# Reshaping an antibody Fv against a STAS/SEC14 domain-containing protein

Our target was a STAS/SEC14 domain-containing protein from Cyanobacteriota, possibly just one domain of it.

Target sequence: MSLDELIQAANQLDEADLDTLLQQVVVLRVHRKANTLPKKEAELLEKINQGIDPKLRAQYQALRTKREAETLTDAEYKTLIQLSSHIEQIGAQRLEALANLAQLRQVSVTELMETLGIQPVSYV

Starting Fv, with each chain numbered sequentially: VH: QVQLVQSGAEVKKPGASVKVSCKAFGYFFLEYGIHWVRQAPGQGLEWVGWIRPYNGKTNYAQKFQGRVTMTRDTSISTAYMELSRLRSDDTAVYYCARDSLGHISLPIWGQGTMVTVSS VL: DIQMTQSPSSVSASVGDRVTIACRASESIRLYLNWYQQRPGKAPQLLIYAADILESGVPSRFSGSGSGTDFTLTINSLQPEDFATYYCQQGKSRPLTFGGGTKLEIK

Computed backbone of the complex, before any changes:
């Protein structure tokens, strides 16, 4: 199957399925790189690739949109608070792993993020 | 450790401009909004505006429209507030603060930057 | 803009006292109310968000209550370190607005 055929197939996906495909491609890339790396770097890459569940991310983004439109219910506000705390915890763990890997590779965290294609969770 | 560190105190004459910096540590700078809040001596807290570091989107309190510009440099995790055409009543401590989610709460504050405007 | 009114503007109390500070919004802000403590010469610190949720590390002697337009901060068993100014702040809509502050003095 050619790359062009894969891209054409991906264009037929809805947003949720496309997000799932992106997550699986990132996982596949991590597994390929992990097989060629020292165990310590492979473990750090797996921690860095630990993403937020796409359904959880979609829920968070939907609640953020309601917050900005001022249409949140009180229950939805409490849920948004809990999701925000969870996302910040994931971000802190990921930043720690990025800092450790950047040190091992003697590059900056910014350079490493660009190399790995990492984007902010809140705004992607 | 999550932290915001601001630039040092400034003394300006009326009509001048001031640019205050706010450097972020210990979290993904792009993930959260940065708010600017000022406090005149002996007075309360006044919201100046907000910037979203990811795309540079801003929102300013009406009183500051046309005089304030908020920017950021994502490569050094730094936000800036520039206030122009300074008056004596702009004398205040200027704080940057990171939000939790948009403008819900402000859990993280910088140490403040004193800006004195005197003739 | 949503106006926030605090009362009293100052209060003097003894260690061990219970202190209550009121905050009123000019229109309903539902649960979007936060409380800050500011010690002299320091930046504000978040105490309570969403009307009644304590920020991590805040002593349990602090509590918040209310919804809609009327909110209360309560400090049980006042301690010497609680000498500070307290601000409420609405987070419902921009511009964010703060109450005028309540200065708490320890006798």
């Amino acid at each position: 199957m050619s790359l062009d055929e894969l891209i054409q197939a991906a264009n037929q996906l809805d947003e949720a399925d496309l997000d799932t495909l992106l997550q699986q491609v990132v996982v596949l890339r991590v597994h390929r790189k992990a097989n060629t790396l020292p165990k310590k770097e492979a473990e750090l890459l797996e921690k860095i690739n630990q993403g937020i569940d796409p359904k959880l991310r979609a829920q968070y983004q939907a609640l953020r949109t309601k917050r900005e439109a001022e249409t949140l219910t009180d229950a939805e506000y409490k849920t948004l608070i809990q999701l925000s705390s969870h996302i910040e915890q994931i971000g802190a763990q990921r930043l720690e792993a990025l800092a450790n890997l950047a040190q091992l590779r003697q590059v900056s965290v910014t350079e490493l993020m660009e190399t790995l294609g990492i984007q902010p969770v809140s705004y992607v | 450790q999550v932290q915001l560190v601001q630039s040092g105190a400034e003394v300006k004459k009326p009509g001048a401009s001031v640019k205050v910096s706010c450097k972020a540590f210990g979290y993904f700078f792009l993930e959260y909004g940065i708010h600017w809040v000022r406090q005149a001596p002996g007075q309360g807290l006044e919201w100046v505006g907000w910037i979203r570091p990811y795309n540079g989107k801003t929102n300013y309190a009406q009183k500051f429209q046309g005089r304030v510009t908020m920017t950021r440099d994502t490569s050094i995790s730094t936000a800036y507030m520039e206030l122009s055409r300074l008056r004596s009543d702009d004398t205040a401590v200027y704080y940057c603060a990171r939000d939790s989610l948009g403008h819900i709460s402000l859990p993280i504050w910088g140490q403040g930057t004193m800006v004195t405007v005197s003739s | 803009d949503i106006q926030m009114t605090q009362s009293p503007s100052s209060v003097s109390a003894s260690v061990g006292d219970r202190v209550t500070i009121a905050c009123r919004a000019s229109e309903s802000i539902r649960l979007y109310l936060n409380w800050y403590q500011q010690r002299p010469g320091k930046a504000p610190q978040l105490l309570i968000y969403a009307a009644d949720i304590l920020e991590s590390g805040v002593p349990s002697r602090f509590s918040g209550s209310g919804s809609g337009t009327d909110f209360t901060l309560t400090i049980n068993s006042l301690q010497p370190e609680d000498f500070a100014t307290y601000y409420c702040q609405q987070g419902k809509s921009r511009p964010l607005t703060f109450g005028g502050g309540t200065k708490l003095e320890i006798k």

The structures and binding effects that follow all came from computation, and none was measured.

## 1. Heavy-chain H103I/I104D

Our first mutant, heavy-chain H103I/I104D in CDR-H3, was predicted to strengthen binding. Histidine 103 had only grazed target R67, whereas isoleucine settled against target Y77 and I81. Next door, isoleucine 104 had rested on target R67, and the aspartate found no lasting partner. A nonpolar side chain meeting a nonpolar helical surface was a plausible explanation, though neither replacement was tested alone. Both entered the parent sequence, our best design so far.

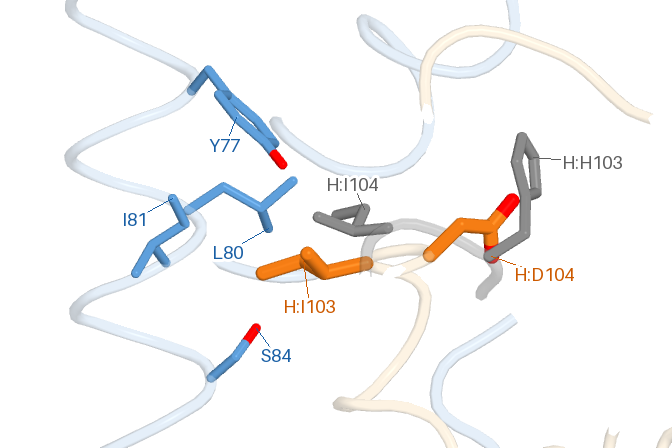
Heavy-chain H103I/I104D near target Y77, L80, I81 and S84, with the old binder overlaid on the new pose, old side chains gray, new ones orange and target residues blue. Throughout, dashed lines are the polar contacts of just the one model drawn; the text follows the consensus of the predictions, so the two can differ.

## 2. Heavy-chain F28Y/Y54R, light-chain L31Y/K92F

Heavy-chain F28Y/Y54R with light-chain L31Y/K92F was expected to reduce affinity relative to that new parent. In CDR-H1, F28 had nestled against target G91, L95, L98 and M113. Tyrosine traded the last two for P120 and Y123, perhaps because its hydroxyl suited that greasy patch poorly. Heavy-chain R54 only brushed target S122, and light-chain Y31 lost target Y77, although light-chain F92 made a backbone hydrogen bond to target R67. The parent sequence stayed.

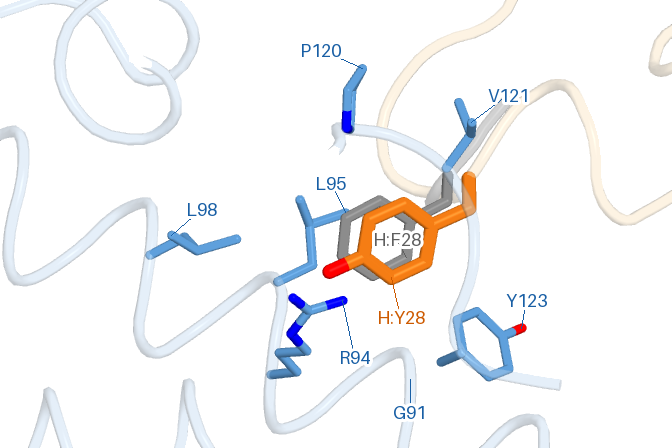
Heavy-chain F28Y among target G91, L95, L98, P120 and Y123.

## 3. Heavy-chain R52Y/I103S, light-chain A50Q/D52N

Combining heavy-chain R52Y/I103S with light-chain A50Q/D52N was predicted to be severely damaging, and the mutant was dropped. No reliable pose emerged, leaving only the parent's contacts as clues. There, heavy-chain R52 had leaned on target V124, heavy-chain I103 had covered target Y77 and I81, and light-chain D52 had formed a salt bridge with target K78. Losing nonpolar bulk and a complementary charge may have mattered, as may crowding at light-chain position 50.

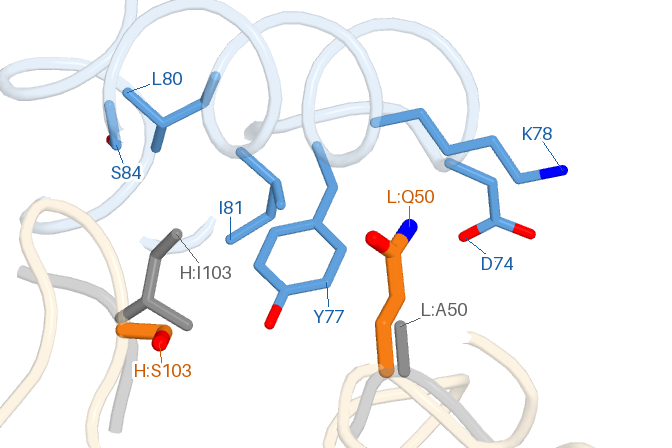
Heavy-chain I103S and light-chain A50Q with target Y77, K78, L80 and I81.

## 4. Heavy-chain R52K

On its own, heavy-chain R52K was predicted to be tolerated, with binding essentially unchanged. Lysine lay against target V124 just as arginine had, suggesting that either long, positive side chain could serve at this CDR-H2 position. The parent sequence was retained.

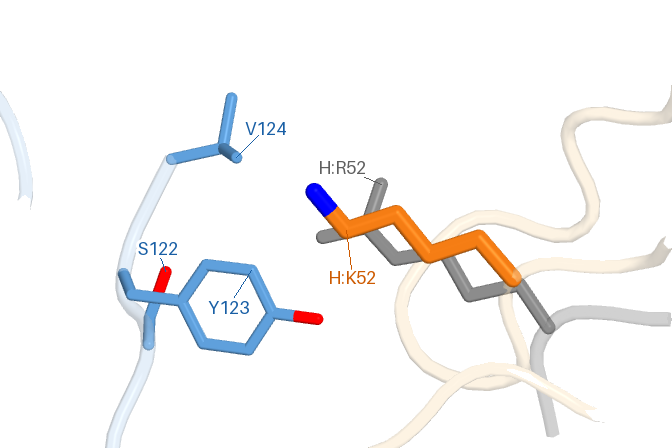
Heavy-chain R52K beside target S122, Y123 and V124.

## 5. Heavy-chain L30T/R52K

Heavy-chain L30T/R52K was expected neither to help nor to hurt. The smaller threonine in CDR-H1 loosened leucine's contact with target P120, and heavy-chain E31 lost its hydrogen bond to the target V121 backbone. In return, the lysine hydrogen-bonded to the target V124 backbone, and heavy-chain Y54 reached target V121. Gains and losses may have cancelled, and the mutant was not adopted.

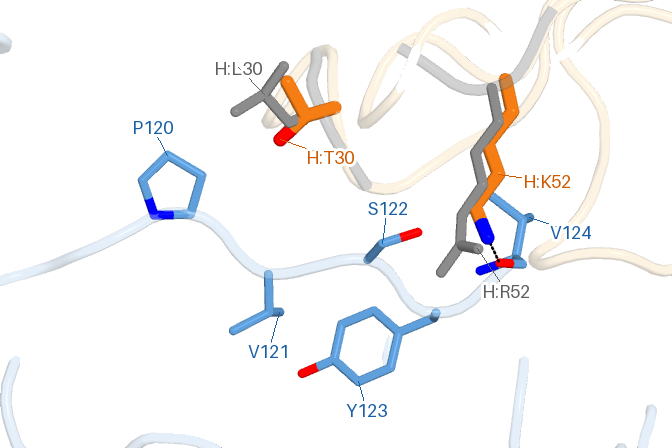
Heavy-chain L30T/R52K along target residues P120 to V124.

## 6. Heavy-chain F28Y/Y32F/G102A, light-chain Y32D

Next came heavy-chain F28Y/Y32F/G102A with light-chain Y32D, which was predicted to weaken binding. On the heavy chain, Y28 left target G91, L95 and L98, F32 lost tyrosine's contact with target E88, and R98 lost its salt bridge to that glutamate. Heavy-chain A102, like glycine, made only glancing contact. Light-chain D32 kept target Y77 and added a salt bridge to target R67, apparently too little compensation. Nothing was carried forward.

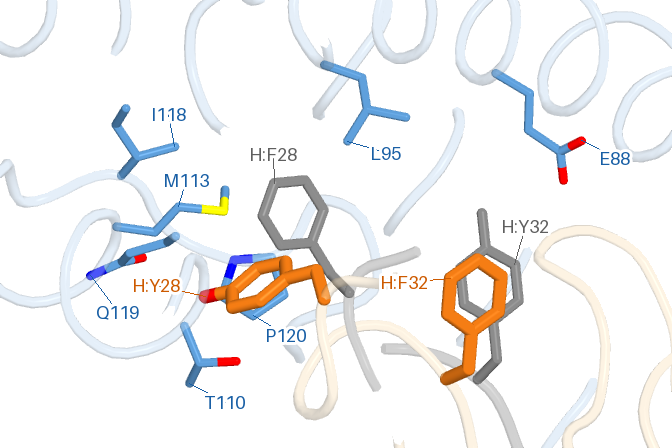
Heavy-chain F28Y/Y32F with target E88, L95, M113 and P120.

## 7. Light-chain L31I

Light-chain L31I, in CDR-L1, was predicted to be neutral. Isoleucine preserved leucine's packing against target D74 and Y77 and added K78, while light-chain A50 closed in on target Y77. Those extra contacts brought no evident benefit, and the parent sequence stood.

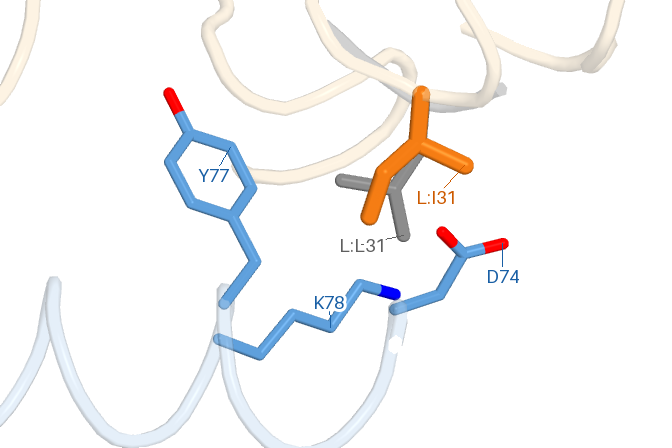
Light-chain L31I beside target D74, Y77 and K78.

## 8. Heavy-chain G26P/S100D, light-chain L31N/K92P

Heavy-chain G26P/S100D plus light-chain L31N/K92P was expected to reduce affinity sharply. This mutant could not be placed on the target with confidence and was discarded. Of the original residues, only light-chain L31 had made substantial contact, with target D74 and Y77, so contacts explained little. The prolines might have distorted their loops by restricting the backbone.

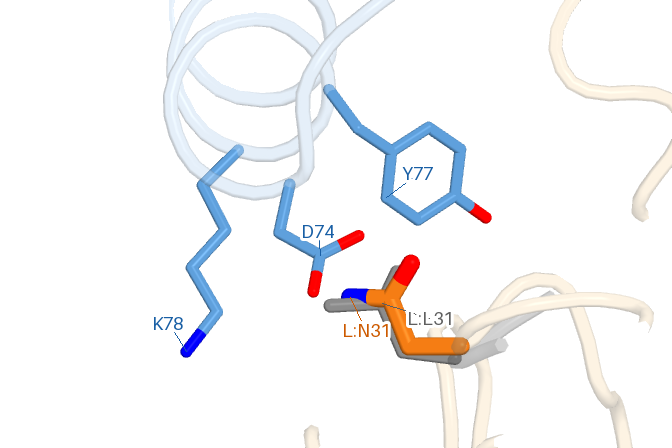
Light-chain L31N with target D74, Y77 and K78.

## 9. Heavy-chain Y54H/G102D/I103N, light-chain K92R

Together, heavy-chain Y54H/G102D/I103N and light-chain K92R were predicted to impair binding. On the heavy chain, N103 gave up isoleucine's packing against target Y77 and I81, H54 only skimmed target S122, and D102 pressed against target L80, I81 and S84. Polar and charged groups pay to shed water, which probably made them poor partners for that largely nonpolar helical face. Light-chain R92 did gain a salt bridge to target E70, but the parent sequence remained.

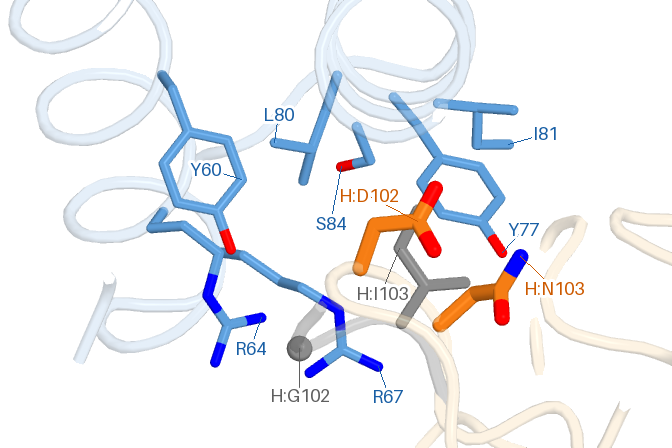
Heavy-chain G102D/I103N among target R67, Y77, L80, I81 and S84.

## 10. Heavy-chain L30T/G33T/R52K, light-chain R30Y

Heavy-chain L30T/G33T/R52K with light-chain R30Y was expected to enhance affinity. The light-chain arginine had bonded to target D74 and the L72 backbone. Tyrosine instead laid its ring against target D74 and Y77, taking over from light-chain L31. Heavy-chain K52 exchanged arginine's contact with target V124 for a salt bridge to E68, albeit near the target's positive R64. Target E88 gained a hydrogen bond from heavy-chain Y32 and packing from heavy-chain L101.

Which replacement mattered? Heavy-chain T30 hardly reached target P120, and position 33 had no stable contact before or after. Since L30T/R52K had been neutral, G33T or R30Y was probably involved, but neither was isolated. All four joined the parent sequence.

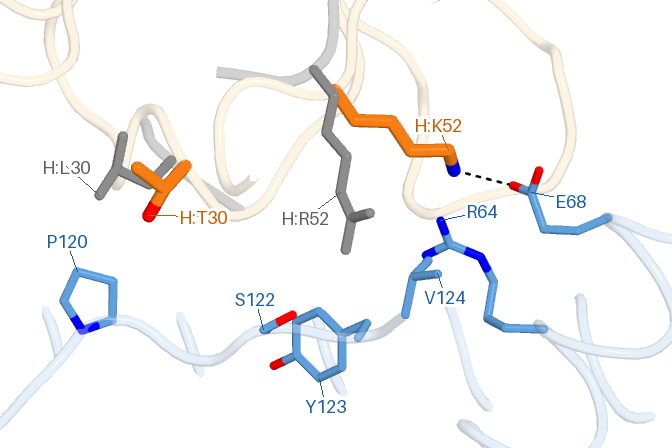
Heavy-chain L30T/R52K with target R64, E68, P120 and V124.

## 11. Heavy-chain Y32I

The single replacement heavy-chain Y32I was expected to hurt binding. Tyrosine had both packed against and hydrogen-bonded to target E88, and isoleucine held on to nothing. It presumably lacked the reach and the hydroxyl that this glutamate called for, so tyrosine stayed.

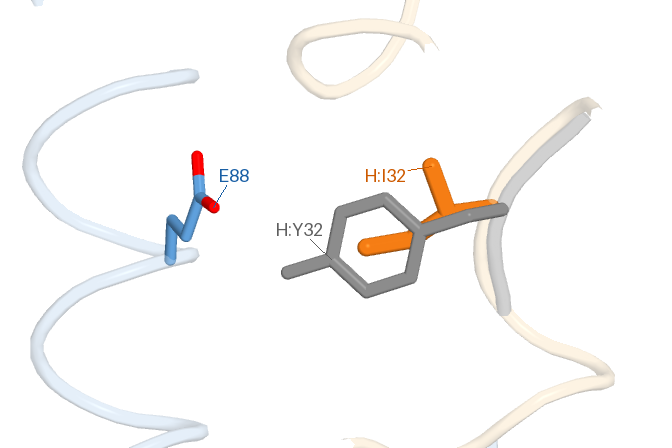
Heavy-chain Y32I with target E88.

## 12. Light-chain G91D

In CDR-L3, light-chain G91D was predicted to improve binding. Glycine had offered target R67 only a backbone hydrogen bond; aspartate kept it and added a salt bridge. Light-chain R94 also lost an unfavorable closeness to target R67 and hydrogen-bonded to the target E68 backbone. Elsewhere, heavy-chain I103 reached target S84, and light-chain Y30 reached target K78. Better charge pairing was the likely reason for the gain, and D91 entered the parent sequence.

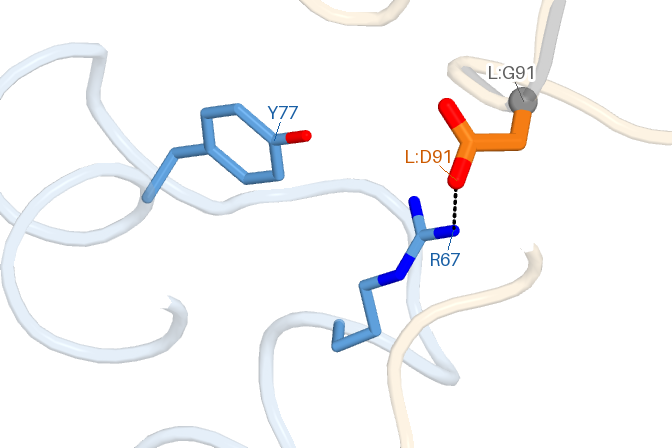
Light-chain G91D beside target R67 and Y77.

## 13. Light-chain L31I

In this new background, light-chain L31I was again predicted to be tolerated without benefit. Leucine now touched target K78, and isoleucine added Y77. Heavy-chain I103 also gained target Y77, while light-chain Y30 lost target K78. This looked like packing being redistributed among neighbors, and leucine was kept.

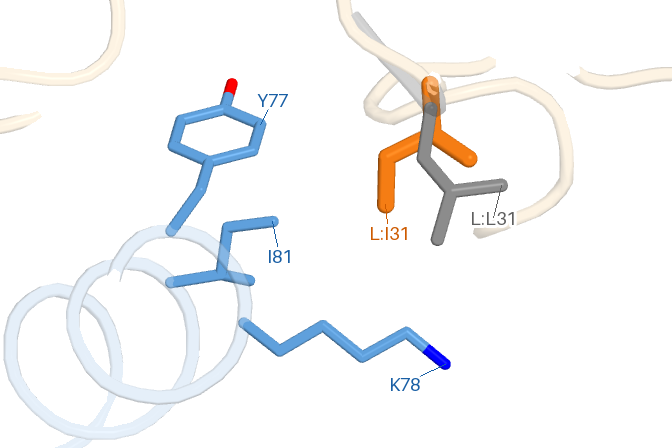
Light-chain L31I near target Y77, K78 and I81.

## 14. Heavy-chain E31V, light-chain L31I

Little change in affinity was expected from heavy-chain E31V with light-chain L31I. The glutamate had lain against target P120 and V121 and hydrogen-bonded to the V121 backbone, whereas valine scarcely reached them. The isoleucine again added target Y77, and heavy-chain Y54 picked up target V124. Either the glutamate's contacts were worth little or the new packing offset their loss. The parent sequence was unchanged.

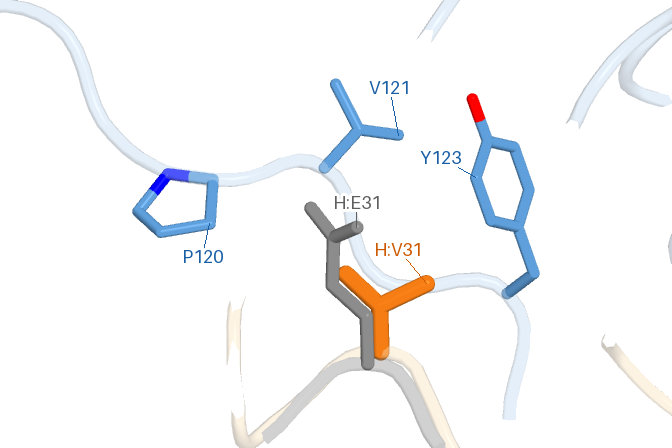
Heavy-chain E31V near target P120, V121 and Y123.

## 15. Heavy-chain E31V/Y54G

Heavy-chain E31V/Y54G was predicted to leave binding about the same. Valine again gave up the hydrogen bond to target V121, glycine removed tyrosine's contact with target S122, and heavy-chain L101 lost target Y123. With no new contacts to compensate, this suggested that the target's C-terminal loop contributed little. Neither replacement was kept.

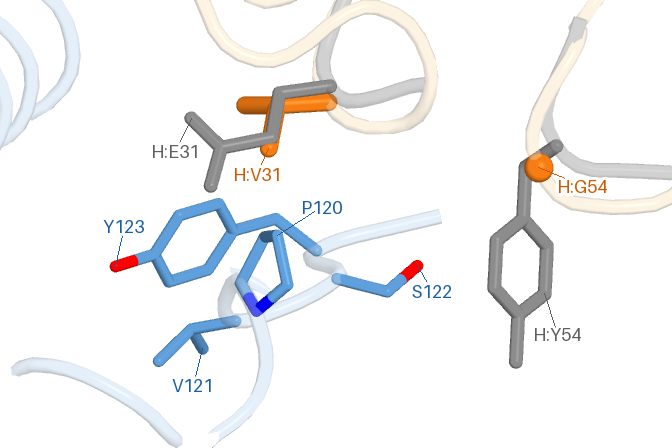
Heavy-chain E31V/Y54G along target residues P120 to Y123.

## 16. Heavy-chain S100A/G102D, light-chain L31R/R94S

Heavy-chain S100A/G102D with light-chain L31R/R94S was predicted to weaken binding greatly and was set aside. Without a trustworthy pose, any explanation was tentative. Light-chain R94S removed the charge that had paired with target E70, and L31R put a positive charge where leucine had touched target K78. Heavy-chain G102D again introduced an acid near target L80. Heavy-chain S100 had bonded to target S84 through its backbone, which alanine could in principle still do.

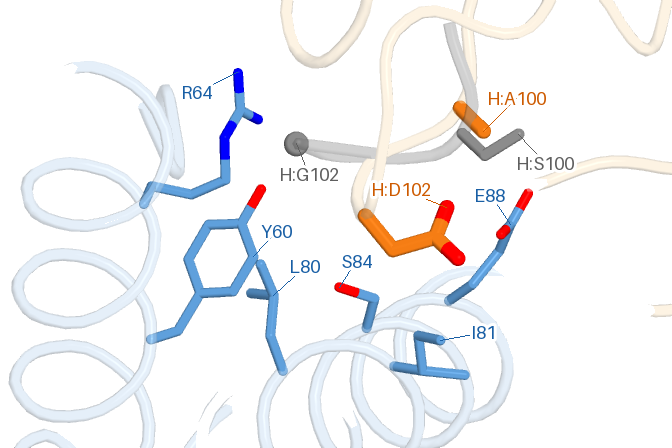
Heavy-chain S100A/G102D with target Y60, L80, I81, S84 and E88.

## The final design and what the predictions favored

Mutant 12 was the best overall, and it was predicted to bind far better than the starting design. It carried heavy-chain L30T/G33T/R52K/H103I/I104D and light-chain R30Y/G91D.

Final sequence: VH: QVQLVQSGAEVKKPGASVKVSCKAFGYFFTEYTIHWVRQAPGQGLEWVGWIKPYNGKTNYAQKFQGRVTMTRDTSISTAYMELSRLRSDDTAVYYCARDSLGIDSLPIWGQGTMVTVSS VL: DIQMTQSPSSVSASVGDRVTIACRASESIYLYLNWYQQRPGKAPQLLIYAADILESGVPSRFSGSGSGTDFTLTINSLQPEDFATYYCQQDKSRPLTFGGGTKLEIK

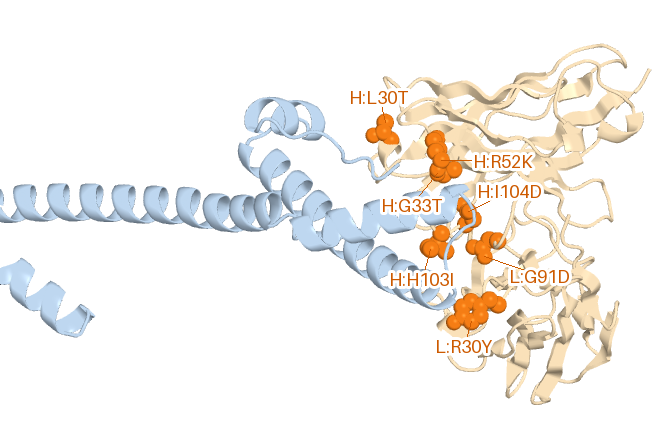
The whole final complex, with the target pale blue, the binder pale orange and side chains that differ from the start as orange spheres.

So what did this target want? On its helices, the predictions favored nonpolar and aromatic side chains. Heavy-chain F28 covered target L95, L98 and M113; heavy-chain L101 met target Y60 and I87; and heavy-chain I103 lay on target L80, I81 and S84. Light-chain Y30 and Y32 both rested against target Y77. These preferences were inferred from modelled contacts and combined replacements.

Single replacements gave firmer support to tyrosine at heavy-chain 32, facing target E88, and aspartate at light-chain 91, facing target R67. Around them, complementary charges completed the model: heavy-chain D104 with target R67, heavy-chain K52 and K57 with target E68, heavy-chain R98 with target E88, and light-chain R94 with target E70. Contacts with the target's C-terminal loop seemed largely dispensable.

The predictions argued against losing the tyrosine at heavy-chain 32. More tentatively, since these changes always came with others, they disfavored tyrosine at heavy-chain 28, aspartate at heavy-chain 102, small polar residues at heavy-chain 103, prolines at heavy-chain 26 or light-chain 92, and removing the charge at light-chain 94.